User: The target is a DNA/RNA non-specific endonuclease from Streptomyces, possibly one domain of it: MTRFGTGVNDCRATGAVAHIDQYELRPWRLNPKWAPAGFERLPVGNRAALHLIGNQMGGDNGTLRNFVAGYQTPANSPDMRGLENDITKAVKSGETISLGVLPVYKGADPAIPAEIIMYAVGNKGYRLDCTVYNRAVGGYSCSQRSSGGKLSVP
The starting binder is a nanobody: QVQLVESGGALVQPGGSLRLSCAASGRIIRIDLTRWYRQAPGKEREWVAYIFHDFGFTLYEDSVKGRFTISRDDARNTVYLQMNSLKPEDTAVYYCAAVIQVGLQTDDYWGQGTQVTVSS

Backbone model:
Amino acid sequence: MTRFGTGVNDCRATGAVAHIDQYELRPWRLNPKWAPAGFERLPVGNRAALHLIGNQMGGDNGTLRNFVAGYQTPANSPDMRGLENDITKAVKSGETISLGVLPVYKGADPAIPAEIIMYAVGNKGYRLDCTVYNRAVGGYSCSQRSSGGKLSVP
Amino acid sequence: QVQLVESGGALVQPGGSLRLSCAASGRIIRIDLTRWYRQAPGKEREWVAYIFHDFGFTLYEDSVKGRFTISRDDARNTVYLQMNSLKPEDTAVYYCAAVIQVGLQTDDYWGQGTQVTVSS
């Protein structure tokens, strides 16, 4: 079933988890059919529906639960997309990845996450512990090991 | 206002067990993610275990996998870290942190830490 429109669903995504192996990978990305909550309040020309679990990693494009509103540049690409590519590269090299992605809604607009937390563990040593800052100036903070070395301080 | 409080830290011999608790109090809509970190003297804080509450999805650092188990009691807004087969290198202050929804906002909350010492 395909739907069109903006602001159809006021509920915001609360997170997503996935186990990813080589059989979950896809060679393409698909865009969602409608906008996540808050999308229309982002700047025209620099807004995106960000996957929590990217389609190339087997993420579901058919539910708004897999999407949050965010800045196309640089938060979606290259910041989040770069981390997703790192994960798919690890899967292509033989890892099976357990991935968790959580939006954090602490900004001025309660429908738009200020941050996206990404945690991943691979069965052959891959590690990801990153926070993507969902803002027009971008940025992210990472440790690629399970060291806990970079933590947010209030 | 939301508070997180860790408890259960103690002195224990190598090979022993402890259960840490992370209890959230206040006007909480739900807890989305709880994680445990630890910090040994002179070292950076490192992650230990995560639980995504809606999914029951857990992640463990390699050095604790198979020995530590994270679990939750939603009725008490409490997350546990069961620590078995403890080793001297597990000695650290253990912190819980949680992403908690209060009203329309979610934010990251930290506990004060609880000391775990593994020593003969």
Where does it sit?

Expert: It lies across target strands bearing V17, L102 and Y119, while its CDR3 reaches the target loop around Y105 to G107. Numbering is sequential along each chain. All structures and effects on binding here are computed predictions, not measurements. Each design is compared with the reference, the best so far, initially the starting nanobody.

User: What does L33I+T106V do to the binder?

Expert: In CDR1, L33 rests on target L102 and Y119; in CDR3, T106 hydrogen-bonds to the backbone of target Y105. The design underperforms badly in silico and cannot be placed reliably. Altered branching or the lost hydroxyl might be responsible.

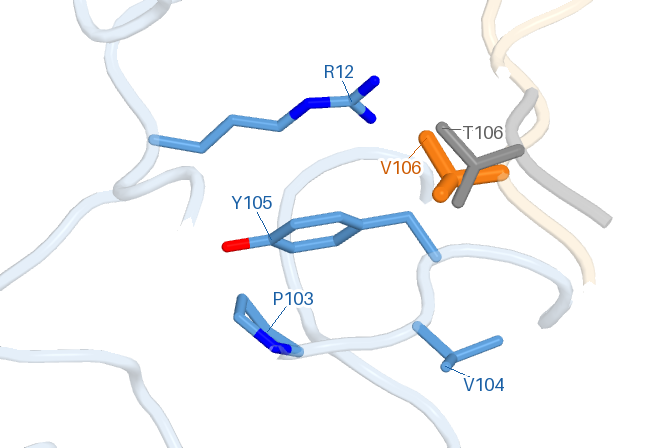
T106V near target V104 and Y105, with the old side chain gray, the new one orange and target residues blue. In every panel, a dashed line is a polar contact in that particular model; the text follows the consensus of the predictions, so the two can differ.

User: And V99I+D107E, in CDR3?

Expert: V99 touches target L102, and D107 forms a salt bridge with target K106. The pair is predicted to be harmless, but is not kept. I99 still meets L102, E107 only grazes K106, and binder E61 gains a salt bridge to target R127, perhaps compensating.

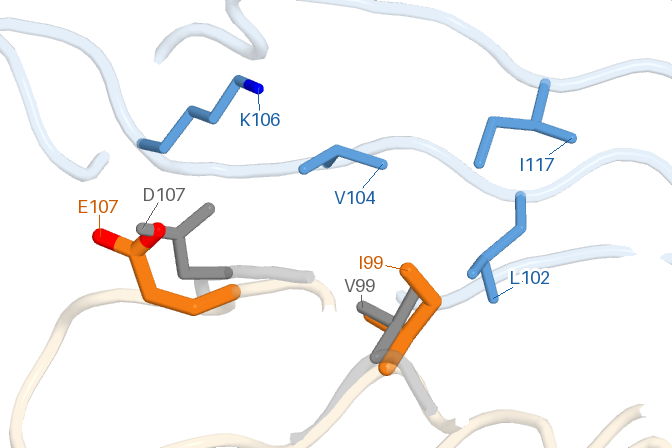
V99I+D107E beside target L102, V104, K106 and I117.

User: What about V99Y?

Expert: Replacing that valine, whose contact is target L102, gives a better predicted binder and a new reference. Y99 spans target L102, V104 and I117. The ring's wider hydrophobic coverage probably outweighs the hydrogen bonds lost by the side chains of binder R35 and T106.

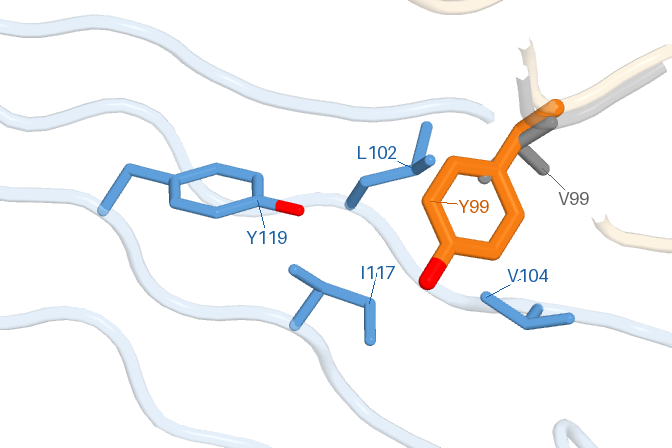
V99Y with target L102, V104, I117 and Y119.

User: How does D32G+F57Q fare?

Expert: D32 in CDR1 touches target L102, while F57 in CDR2 covers target V17, S98 and L99. This design comes out far behind in the prediction. G32 has no lasting contact, and Q57 keeps only V17. Both substitutions remove packing, so either could be to blame.

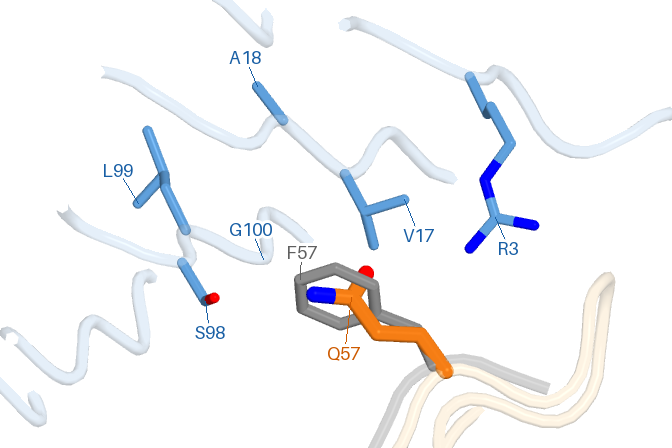
F57Q near target V17, S98 and L99.

User: And I29T+D32R, in CDR1?

Expert: I29 has no consistent partner, and D32 lies against target L102. The design outperforms the reference in silico, and both substitutions carry forward. T29 also lacks a partner, R32 touches target T14 as well as L102, and binder E61 pairs with target R127 while binder D107 loses its salt bridge. Arginine's reach may contribute, but neither substitution can be credited alone.

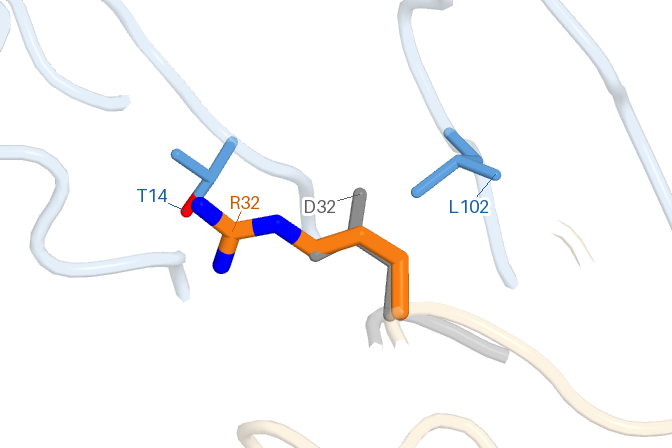
D32R beside target T14 and L102.

User: What happens with F52P+F57M, in CDR2?

Expert: F52 contacts target V17, G100 and Y119, and F57 covers target V17 to H19, S98 and L99. The result is a much poorer predicted binder, with a shifted pose. P52 hardly reaches Y119, while M57 keeps some packing and hydrogen-bonds to Y119 through the backbone. Losing the flat rings probably spoils the fit against the strands, and proline may distort CDR2.

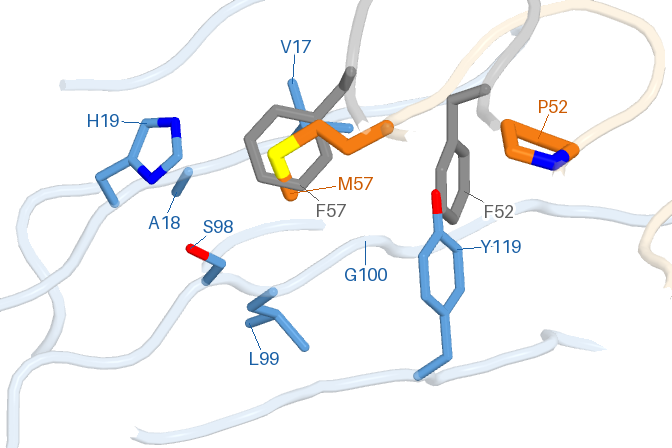
F52P+F57M with target V17, H19, S98, G100 and Y119.

User: What about D54K+F55G, in the same loop?

Expert: D54 hydrogen-bonds to target T14. F55 lies against target R3 to G5 and G15 to V17, with a backbone hydrogen bond to R3. The pair is predicted to be very harmful, leaving no dependable pose. Removing the ring, reversing the charge or loosening the loop could each contribute.

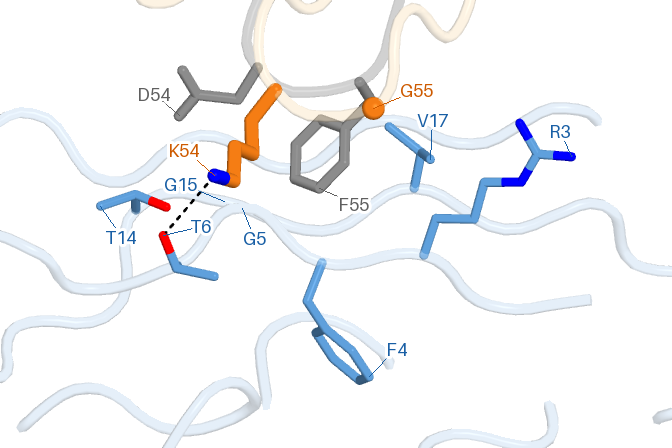
D54K+F55G near target R3, G5, T14, G15 and V17.

User: And R35Y+Y99I?

Expert: In this reference, R35 of CDR1 hydrogen-bonds to target Y119, and Y99 covers target L102, V104 and I117. The design underperforms heavily in silico. The nanobody shifts, bringing Y35 to target S98 and I99 to target V121. Isoleucine at 99 is tolerated in the earlier V99I+D107E, so a bulky ring at 35 may add to the cost of giving up Y99.

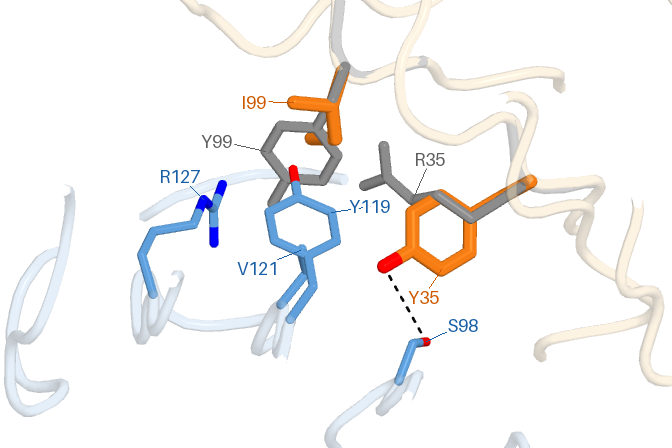
R35Y+Y99I near target S98, Y119, V121 and R127, with the old binder laid onto the new pose.

User: How about L33P+D107S?

Expert: L33 sits on target L102 and Y119, whereas D107 now only brushes target K106. This pair falls far behind in the prediction, and its placement is uncertain. Proline is the likelier culprit, since it replaces a packed leucine and constrains the backbone, but its effect is not isolated.

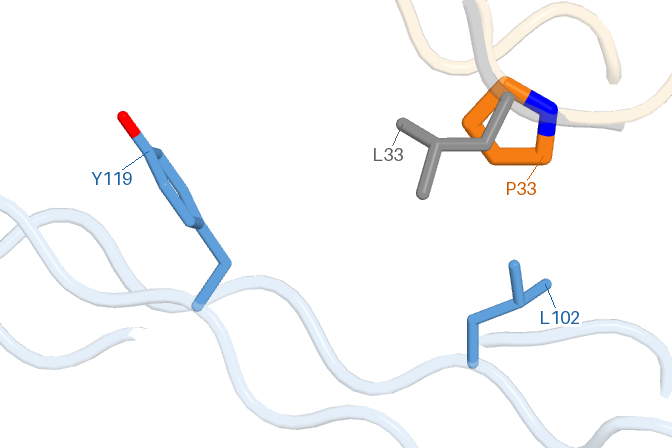
L33P beside target L102 and Y119.

User: What does G56N do?

Expert: G56, in CDR2, makes no sustained target contact. The design comes out about level in the prediction, so glycine stays. N56 finds no steady partner either, which may explain the tolerance.

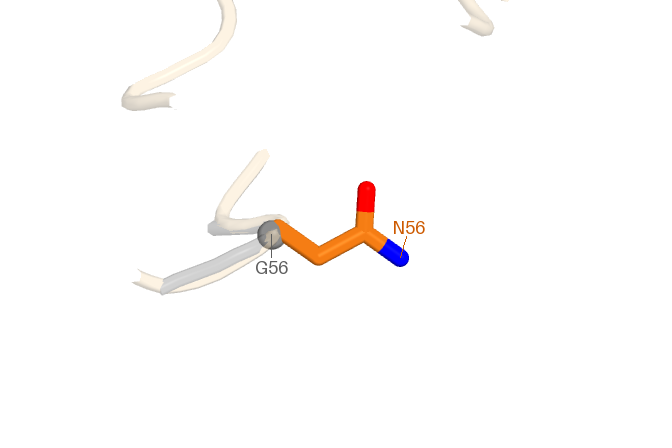
G56N, with no target residue near enough to draw.

User: And Y50N+T106S?

Expert: Y50, in CDR2, leans on target Y119 and hydrogen-bonds to target D129. T106 touches target V104 and pairs backbone to backbone with target Y105. The combination is predicted to be helpful and becomes the reference. N50 scarcely meets Y119, and S106 keeps the backbone bond. Binder R35 now rests against Y119, framework Y37 hydrogen-bonds to it, and binder L104 reaches target D10. A smaller residue at 50 may let its neighbours settle around Y119, though either substitution could contribute.

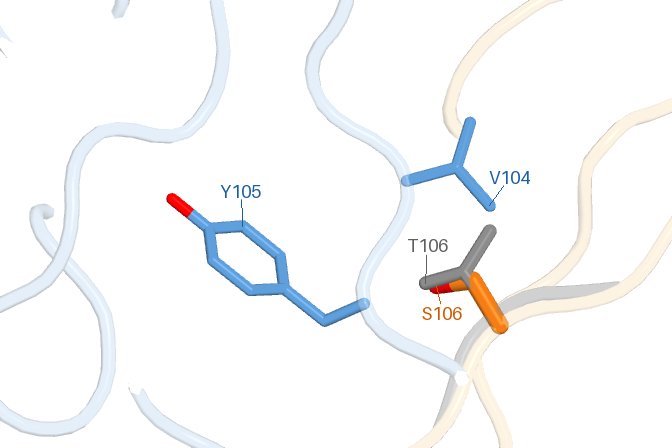
T106S beside target V104 and Y105.

User: What comes of D54T+Q105F?

Expert: D54 hydrogen-bonds to target T14; Q105, in CDR3, touches target K106 and hydrogen-bonds to the backbone of target G107. This is a far poorer predicted binder, without a trustworthy pose. Phenylalanine cannot supply glutamine's hydrogen bond and threonine may not preserve aspartate's, so lost polar contacts are a plausible cause.

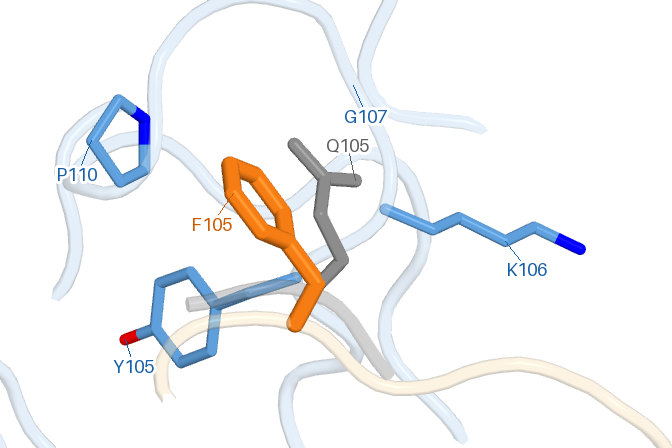
Q105F near target Y105, K106, G107 and P110.

User: What if R32D+S106T restores those starting residues?

Expert: R32 contacts target T14 and L102, and S106 pairs with the backbone of target Y105. The design performs about the same in silico, and the reference stands. D32 keeps only L102, while T106 retains the backbone bond and regains target V104. Unless the effects cancel, this suggests that Y50N matters more than T106S in their shared gain.

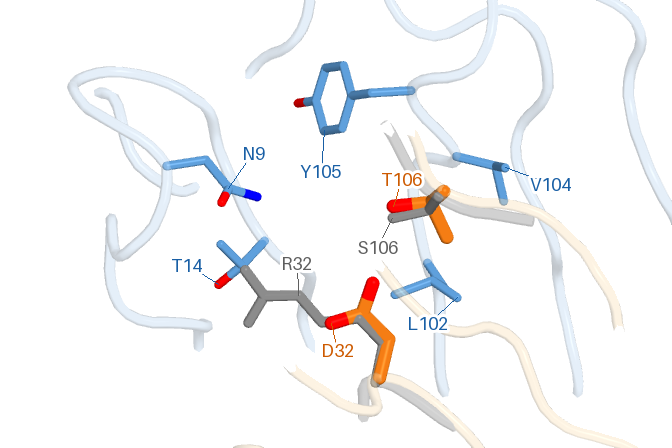
R32D+S106T with target T14, L102, V104 and Y105.

User: And R32L alone?

Expert: This replaces the arginine lying against target T14 and L102. It is predicted to be harmless, with no gain to carry forward. L32 touches only L102, so neither the positive charge nor the T14 contact appears essential here.

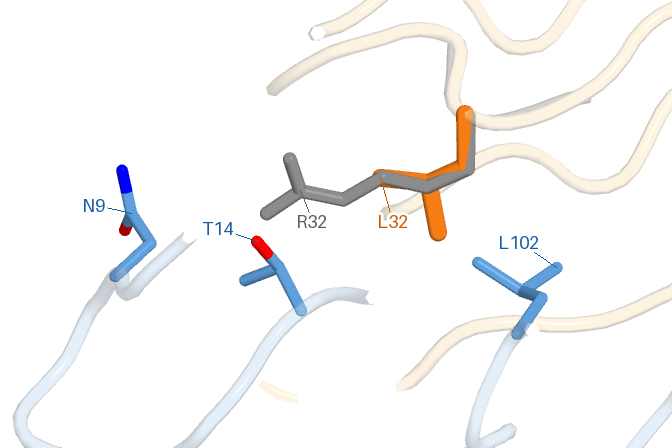
R32L near target N9, T14 and L102.

User: How does F52R+F57M fare?

Expert: F52 covers target V17, G100, V101 and Y119; F57 covers target V17, H19, S98 and L99. The design comes out far behind in the prediction, with no reliable placement. A charge probably suits this largely nonpolar patch poorly, though F57M accompanies both substitutions at 52 and could contribute to both losses.

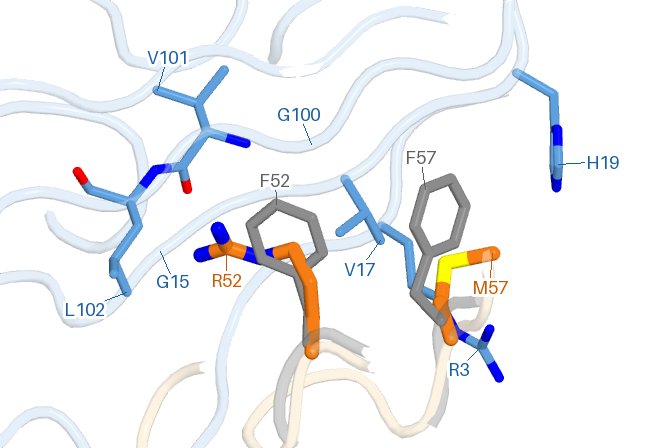
F52R+F57M near target V17, H19, G100 and V101, with the variant laid onto the earlier design's pose.

User: Which design is best overall?

Expert: The nanobody carrying I29T+D32R+Y50N+V99Y+T106S far outperforms the start in silico, and its interface is predicted with confidence. Its sequence is: QVQLVESGGALVQPGGSLRLSCAASGRITRIRLTRWYRQAPGKEREWVANIFHDFGFTLYEDSVKGRFTISRDDARNTVYLQMNSLKPEDTAVYYCAAYIQVGLQSDDYWGQGTQVTVSS

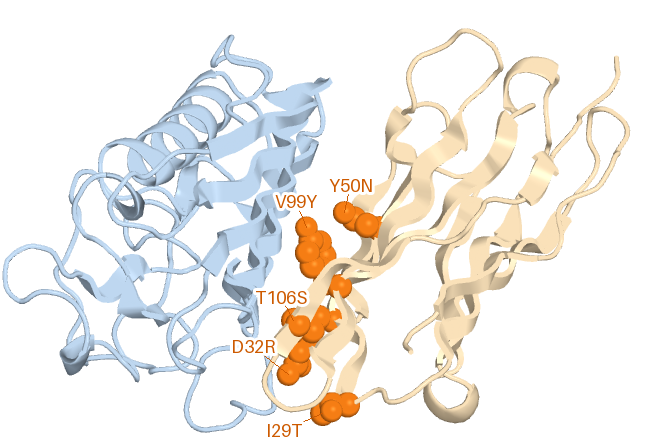
The whole final complex, with the target pale blue, the binder pale orange and side chains that differ from the start as orange spheres.

User: What does this target want from a binder?

Expert: The predictions favor broad hydrophobic and aromatic coverage of its strands. The clearest case is binder Y99 over target L102, V104 and I117, the only gain traced to a single substitution. Paired substitutions also support keeping binder F52, F55 and F57 around target V17, and binder L33 against target L102 and Y119.

Around that core, the favored design has a small polar residue at binder 50, with binder R35 and Y37 hydrogen-bonding to target Y119. Binder D54 and Q105 bond to target T14 and G107 respectively, and serine or threonine at binder 106 pairs with the backbone of target Y105. Binder position 32 accepts aspartate, arginine or leucine, each touching target L102.

The predictions disfavor designs that strip the CDR2 phenylalanines, put proline or glycine at packed positions, place a ring at 35, or trade CDR3's hydrogen-bonding side chains for nonpolar ones. Each warning comes from paired substitutions, so individual blame remains uncertain.